# Fitting a nanobody to a bacterial DUF985 protein

The site on this bacterial DUF985 domain-containing protein posed a mixed chemical problem. A hydrophobic patch of tryptophan, phenylalanine, proline and leucine lay beside glutamates and arginines. A binder had to cover the nonpolar surface while leaving charges of both signs either solvated or suitably paired.

Target sequence: MPGTAERLGLEPHPEGGSFRRTWTAPAADDGRPRATAILFLLATGESSAWHTVDADELWLWHGPGRLRLQVGDDVVELGPEHVQALVPAGVRQRAEPVDGEVLVSCVVSPGFEWAGFTLDGPPA

Starting nanobody: AVQLQASGGGFVQPGGSLRLSCAASGFTFSRYMMGWFRQAPGKEREFVSAIGPNADFSYYADSVKGRFTISRDNSKNTVYLQMNSLRAEDTATYYCAADRSGARGEWDYGYWGQGTQVTVSS

This is the structural model for those sequences.
Amino acid sequence: MPGTAERLGLEPHPEGGSFRRTWTAPAADDGRPRATAILFLLATGESSAWHTVDADELWLWHGPGRLRLQVGDDVVELGPEHVQALVPAGVRQRAEPVDGEVLVSCVVSPGFEWAGFTLDGPPA
Amino acid sequence: AVQLQASGGGFVQPGGSLRLSCAASGFTFSRYMMGWFRQAPGKEREFVSAIGPNADFSYYADSVKGRFTISRDNSKNTVYLQMNSLRAEDTATYYCAADRSGARGEWDYGYWGQGTQVTVSS
Repeated sequence: MPGTAERLGLEPHPEGGSFRRTWTAPAADDGRPRATAILFLLATGESSAWHTVDADELWLWHGPGRLRLQVGDDVVELGPEHVQALVPAGVRQRAEPVDGEVLVSCVVSPGFEWAGFTLDGPPA
Repeated sequence: AVQLQASGGGFVQPGGSLRLSCAASGFTFSRYMMGWFRQAPGKEREFVSAIGPNADFSYYADSVKGRFTISRDNSKNTVYLQMNSLRAEDTATYYCAADRSGARGEWDYGYWGQGTQVTVSS
């Protein structure tokens, strides 16, 4: 049967994993959407590389695996007992699956822009 | 007004090379992801390559990996596509596009150019 990325119409993301934009809210006066949302999948062996976004990003867990999310120096595990985590604007973040593929939604507010996305290396 | 002017297409033999350019105006080029798409007659438009606003990441369709290189010069508001080892299946009209926030394979690219023809034939 087709894999999860194919079934959901996901495409590779520059940070790693696969994604599809599902929602772009109406733009604010400056032309930036008030929010954006994606589906984001990390298969076994994939990871979301270290990156920053110039807006707040909410991660919403869908399973089936658990997700280890690094938020600056902190580590959060998303799963059945902890289903959401917020990464504040400008804070470096990274993610990897713990026990199999994991699907999440990521909501960014104000809406995601490529100009506000920076791909980083690991922390020193 | 926004303009994306693609150029550099032409006729080339298999195994040859071409370099496409896309000059942009009417928007803040350095804030946009730039990309190349192509469309052969009777086929759907397909993604070729994209490059982030600061040129710190780029990605490619599997069919062109290792043969095509995308680059940009923000001081000239221009994105480039170096196409090497060209094959007959690379024949298409090549379009450049600019995207502020969306996915590469969807309509979320906000601006599109007119395109430039690339023909690979012996």

All structures and binding effects described here were predicted, not measured. Residues are numbered sequentially along each chain, without an antibody numbering scheme. Each design was made from, and compared with, the best design so far.

## CDR3 and the neighbouring hydrophobic patch

The first design carried D99E+R100G+G102R+R104G, all in CDR3. The binder's D99, R100 and G102 had each hydrogen-bonded to target W114, while R100 and R104 formed salt bridges with target E113 and E11, respectively. It scored below the start. No reliable pose emerged, so the loss of both salt bridges and crowding at position 102 were only possible explanations.

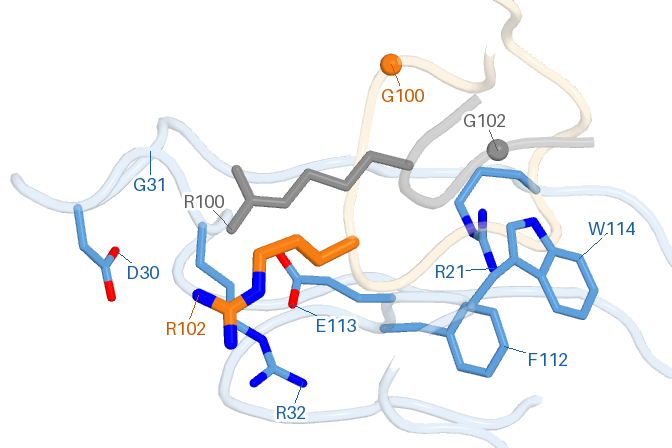
G102R and R100G are laid onto the earlier pose near target R21, E113 and W114, with old side chains gray, new ones orange and target residues blue. Only one of the repeated predictions is pictured each time, with dashes for its possible hydrogen bonds; the description keeps to bonds found in a majority of the models.

F57H+R100N changed that E113-binding arginine along with a CDR2 phenylalanine that rested on target P14, W114, F117 and L119. The ranking barely moved, and the start was retained. H57 reached only F117 and L119. N100 gave up the salt bridge but kept the main-chain bond to W114 and added hydrogen bonds to the target backbone at W114 and A115. These bonds, with new contacts from binder R31 and M33, may have offset the losses.

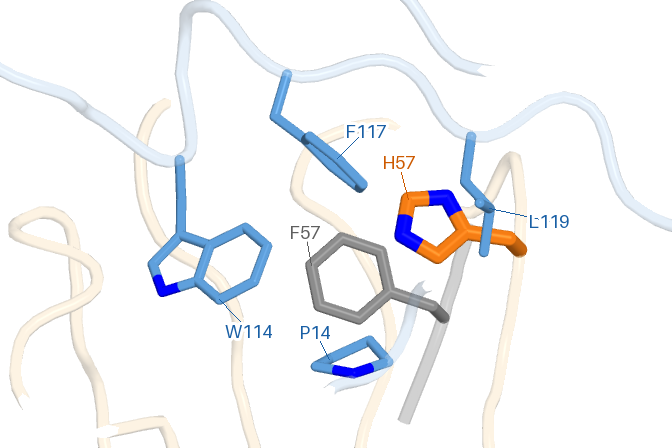
F57H is shown beside target P14, W114, F117 and L119.

S101E placed an acid where serine had made a backbone hydrogen bond with target R21. The design scored level with the start and was not kept. Glutamate made the same bond and no salt bridge, suggesting that a nearby opposite charge offers little unless the side chains actually meet.

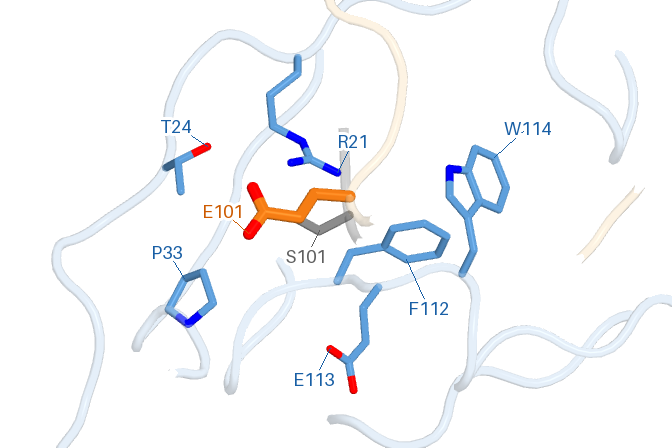
S101E appears among target R21, P33, F112 and E113.

R100T+G102E replaced two residues that bonded to target W114 through the backbone, one of them also paired with E113. The modelled interaction got weaker, and the binder could not be placed with confidence. Since R100 had already been exchanged without net cost, suspicion fell on G102E. Glycine permits turns and close approaches that other residues resist, although this pair did not isolate its role.

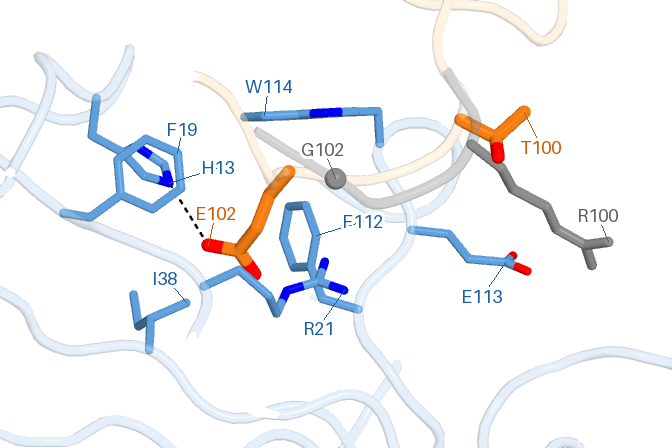
G102E and R100T are drawn with target F19, R21, E113 and W114.

## Around the target's tryptophan

In CDR1, R31P removed an arginine that formed a salt bridge with target E113 and lay against A115. It ranked alongside the start, which stayed in place. Proline only grazed W114 and A115, while binder G102 gained a backbone hydrogen bond to target R21. The salt bridge appeared dispensable, as ion pairs competing with water often are.

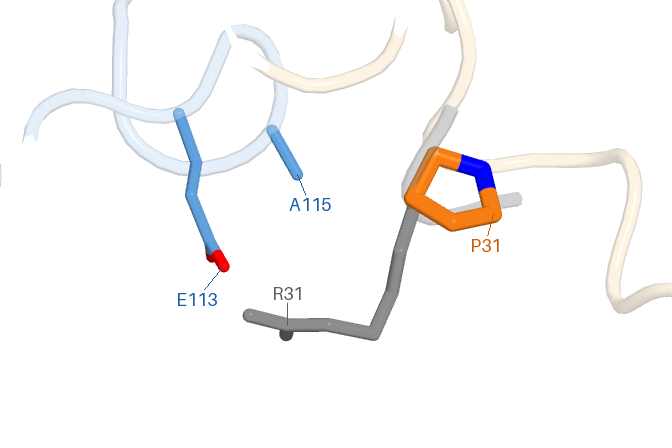
R31P is shown next to target E113 and A115.

The next design combined G52S+D99S+A103P+R104Q. Binder G52 had no lasting contact, whereas D99 bonded to target W114, A103 touched F19 and R104 paired with E11. The combination ranked lower than the start. Lost polar contacts were a plausible cause, but without a dependable pose no single mutation could be blamed.

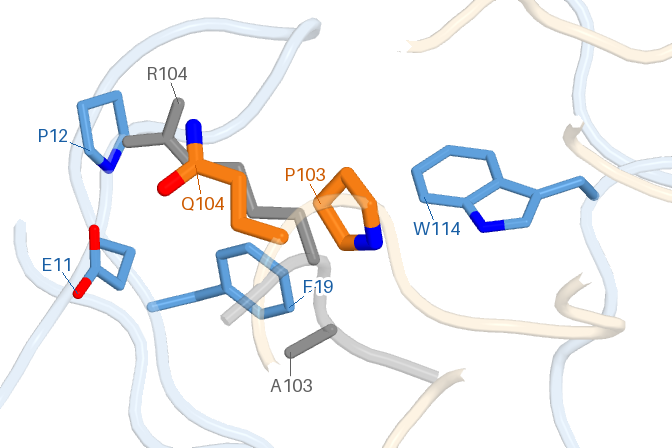
R104Q and A103P appear with target E11, P12, F19 and W114.

M33L exchanged a CDR1 methionine that sat against target W114. The modelled interaction got stronger, making this the best design so far. Leucine touched the same tryptophan, so the contacts alone did not explain the gain. Its branched, less flexible side chain may have fitted the ring with a smaller loss of freedom.

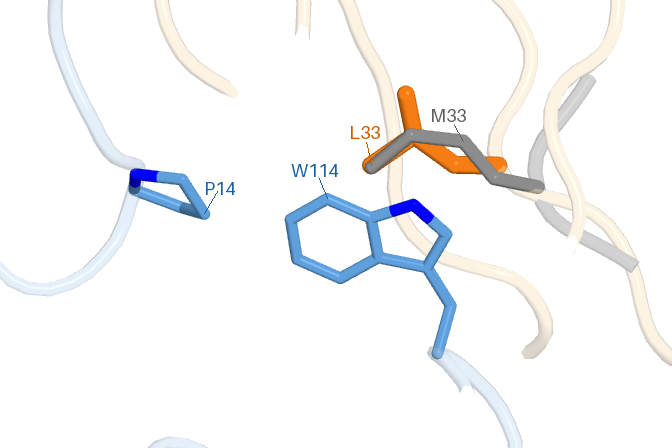
M33L is drawn beside target P14 and W114.

With L33 carried forward, the next mutations were F57M+G102S+R104F+D108N. Binder F57 covered the hydrophobic patch, while the others had only fleeting contacts in this model: G102 with target R21, F112 and W114, R104 with E11 and F19, and D108 with R21. The design scored far below the M33L variant and yielded no trustworthy pose. Losing the ring at 57 may have mattered, as may reshaping CDR3, because residues with little contact can still set a loop's conformation.

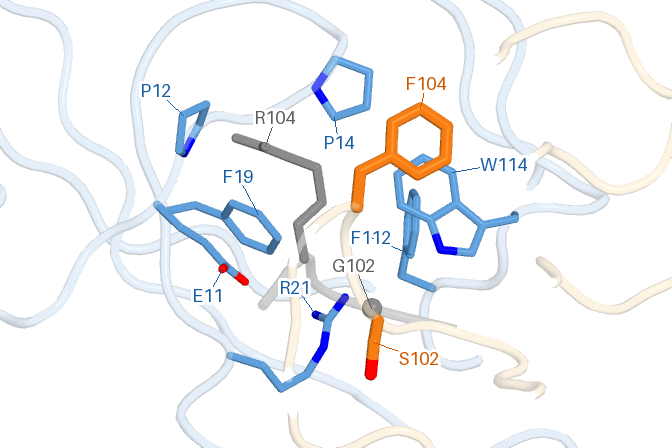
R104F and G102S are shown near target E11, F19, R21 and W114.

L33F+F57P+S101F+R104N altered the leucine on target W114, the phenylalanine over the patch, a serine bonded to target R21 and an arginine brushing E11 and F19. It ranked far lower than the best design so far. Its placement was uncertain, leaving only chemical guesses: proline could have distorted CDR2, and phenylalanine could have been too large at position 33.

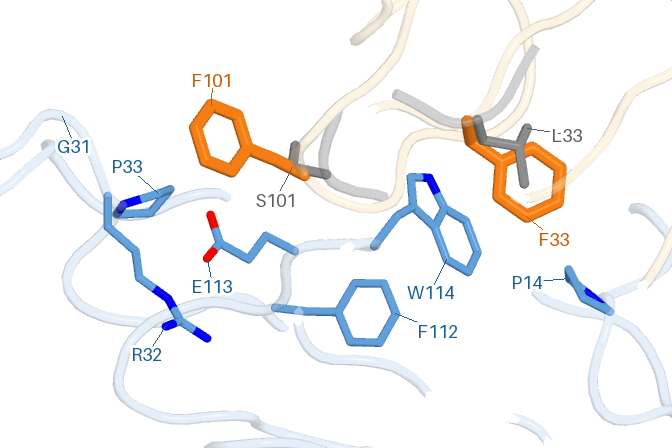
S101F and L33F appear among target P14, P33, F112 and W114.

F57W+S101Y enlarged both the ring on the hydrophobic patch and the residue bonded to target R21. The modelled interaction was essentially unchanged, and neither mutation was kept. W57 had the same partners as phenylalanine. Y101 made a backbone hydrogen bond with R21, bonded to the main chain of target G31, and lay against target R32, P33 and E113. The added contact brought no net benefit, perhaps because ordering and desolvating larger groups has a cost.

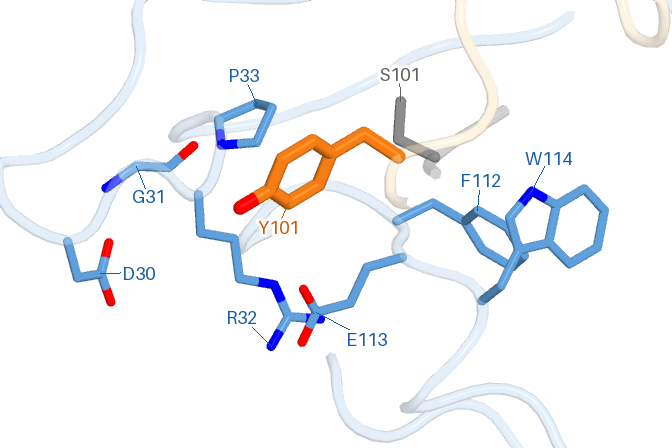
S101Y is drawn with target G31, R32, P33 and E113.

## The acidic flanks at target E11 and E113

In S101T+E106N+W107L+G110D, only the serine had held a steady contact, its hydrogen bond to target R21. This design scored above the M33L variant, and all four mutations were carried forward. T101 made a backbone bond with R21 and touched target E113. N106 nestled against target E11 and F19, with hydrogen bonds to E11 and the backbone of P12. L107 also met E11, while D110 made no stable contact. The newly engaged stretch of CDR3 probably helped, though the credit belonged to the set.

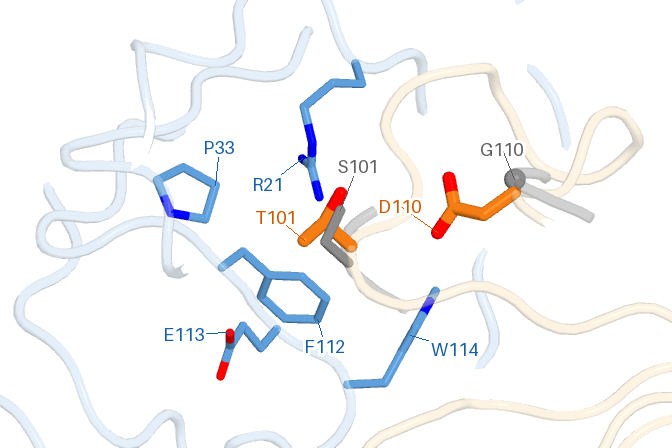
S101T and G110D are shown with target R21, P33, F112 and E113.

F57Y+R100G+T101G+L107F followed. Binder F57 had covered the patch, R100 had bonded to target E113 and W114, T101 had contacted R21 and E113, and L107 had touched E11. The result was a near tie with the best design so far, which was retained. Y57 lost contact with W114, but both glycines preserved their backbone hydrogen bonds and F107 still met E11. Elsewhere, binder R104 settled against target R21, and N106 lost its bond to P12. The main chain at 100 and 101 seemed able to do much of the work.

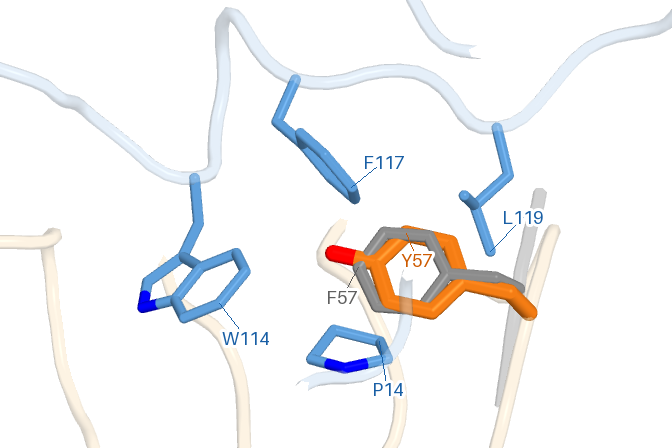
F57Y appears beside target P14, W114, F117 and L119.

D56R+F57Y+R100G+N106E repeated two of those mutations. It also replaced D56, which skimmed target F117, T118 and L119, and N106, which engaged E11, P12 and F19. The modelled interaction became much weaker. Y57 and G100 behaved as before, R56 scarcely reached T118, and binder T101 lost contact with E113. E106 lacked the asparagine's hydrogen bonds and brought a negative charge close to target E11. Earlier designs had carried E106 without steady contact, so repulsion in this loop arrangement was a likely cause, although D56R could have contributed.

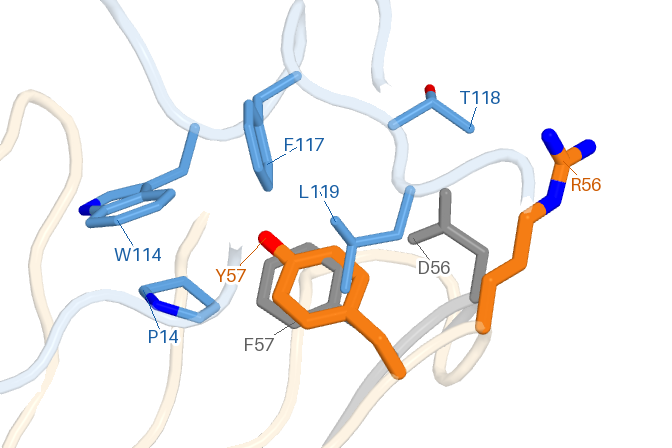
F57Y and D56R are drawn with target P14, F117, T118 and L119.

## The CDR3 tip and target R21

A103Y put a large ring in place of an alanine that lightly touched target R21 and T24. It ranked lower than the best design so far. Tyrosine leaned on T24, while binder T101 lost its contact with target E113. The extra bulk may have nudged the loop out of a better position.

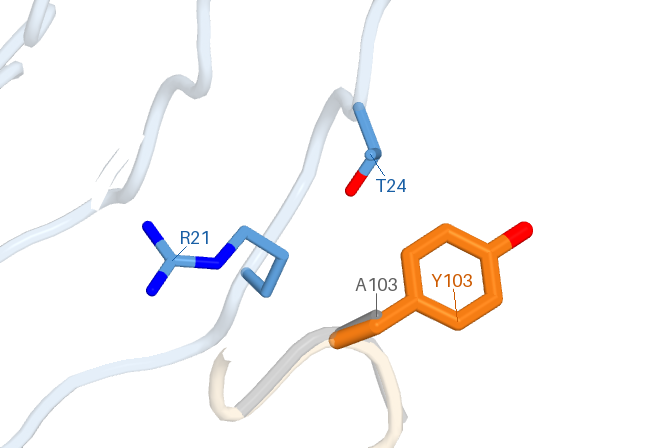
A103Y is shown near target R21 and T24.

T101R+A103P changed the same alanine together with the threonine that contacted target R21 and E113. The pair scored far above the best design so far and took its place. R101 stretched along target R21, P33, F112 and E113, forming a salt bridge with E113 and a hydrogen bond to the F112 backbone. P103 sat against target E11 and F19 and shared a main-chain hydrogen bond with R21. Binder Y59 also reached target P12, and R104 met R21.

There were apparent costs: R101 and R104 approached the like charges of target R32 and R21, and binder N106 lost its packing against E11 and its bond to P12. A well-seated arginine and a stiffer loop plausibly outweighed them. A103P had also appeared in a lower-ranking combination, which showed why a group's result cannot be assigned to each member.

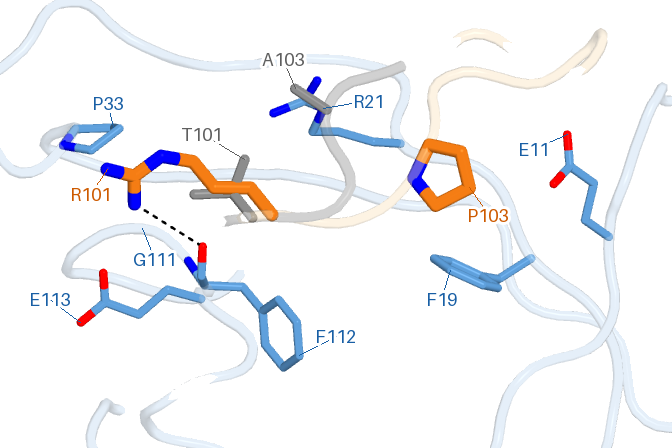
T101R and A103P appear among target E11, F19, R21, P33, F112 and E113.

R101G then removed the side chain spanning target R21, P33, F112 and E113, leaving P103 in place. The modelled interaction weakened, so arginine stayed. Glycine offered only a backbone bond with R21. Binder R100 gained packing against E113, but Y59 lost target P12 and Y109 lost a hydrogen bond to target E11. This single mutation supported a contribution from R101, without establishing how much the proline added.

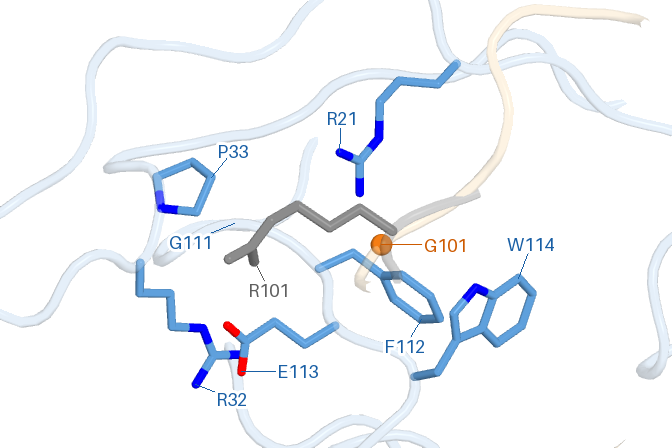
R101G is drawn with target R21, R32, P33, F112 and E113.

## The interface as a whole

The best design overall carried M33L+S101R+A103P+E106N+W107L+G110D relative to the start. It ranked far higher than the start, and its interface was predicted with confidence.

Final nanobody: AVQLQASGGGFVQPGGSLRLSCAASGFTFSRYLMGWFRQAPGKEREFVSAIGPNADFSYYADSVKGRFTISRDNSKNTVYLQMNSLRAEDTATYYCAADRRGPRGNLDYDYWGQGTQVTVSS

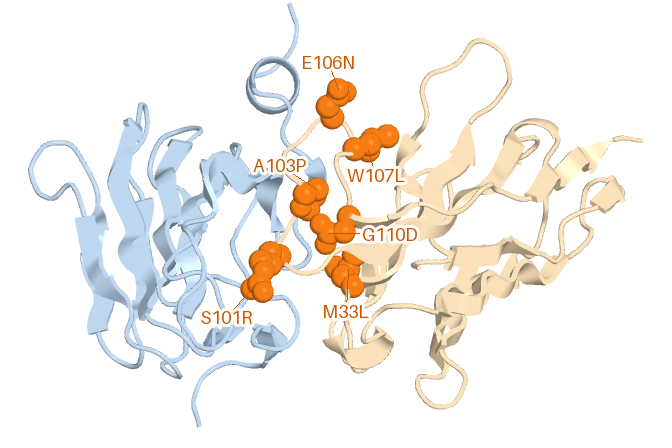
The final complex is shown with the target pale blue, the binder pale orange and the side chains that differ from the start as orange spheres.

The predictions favored a hydrophobic cover over target W114 and its neighbours, built from binder L33, P53, F57 and Y59. Leucine was preferred to methionine at 33. Other aromatic rings at 57 appeared in designs that held their rank, but showed no advantage over phenylalanine.

In CDR3, they favored arginine at 101 reaching target F112 and E113, accompanied by compact proline at 103 against F19. Hydrogen bonds ran from binder positions 99 and 100 to target W114, from 102 and 103 to R21, and from 107 and 109 to E11. Many involved the backbone, and the salt bridges from binder R31 and R100 appeared replaceable.

The predictions argued against a bulky ring at binder position 103 and, less directly, an acid at 106 close to target E11. Every design that replaced D99, G102 or R104 ranked lower, so keeping them was the cautious choice, although none was changed alone.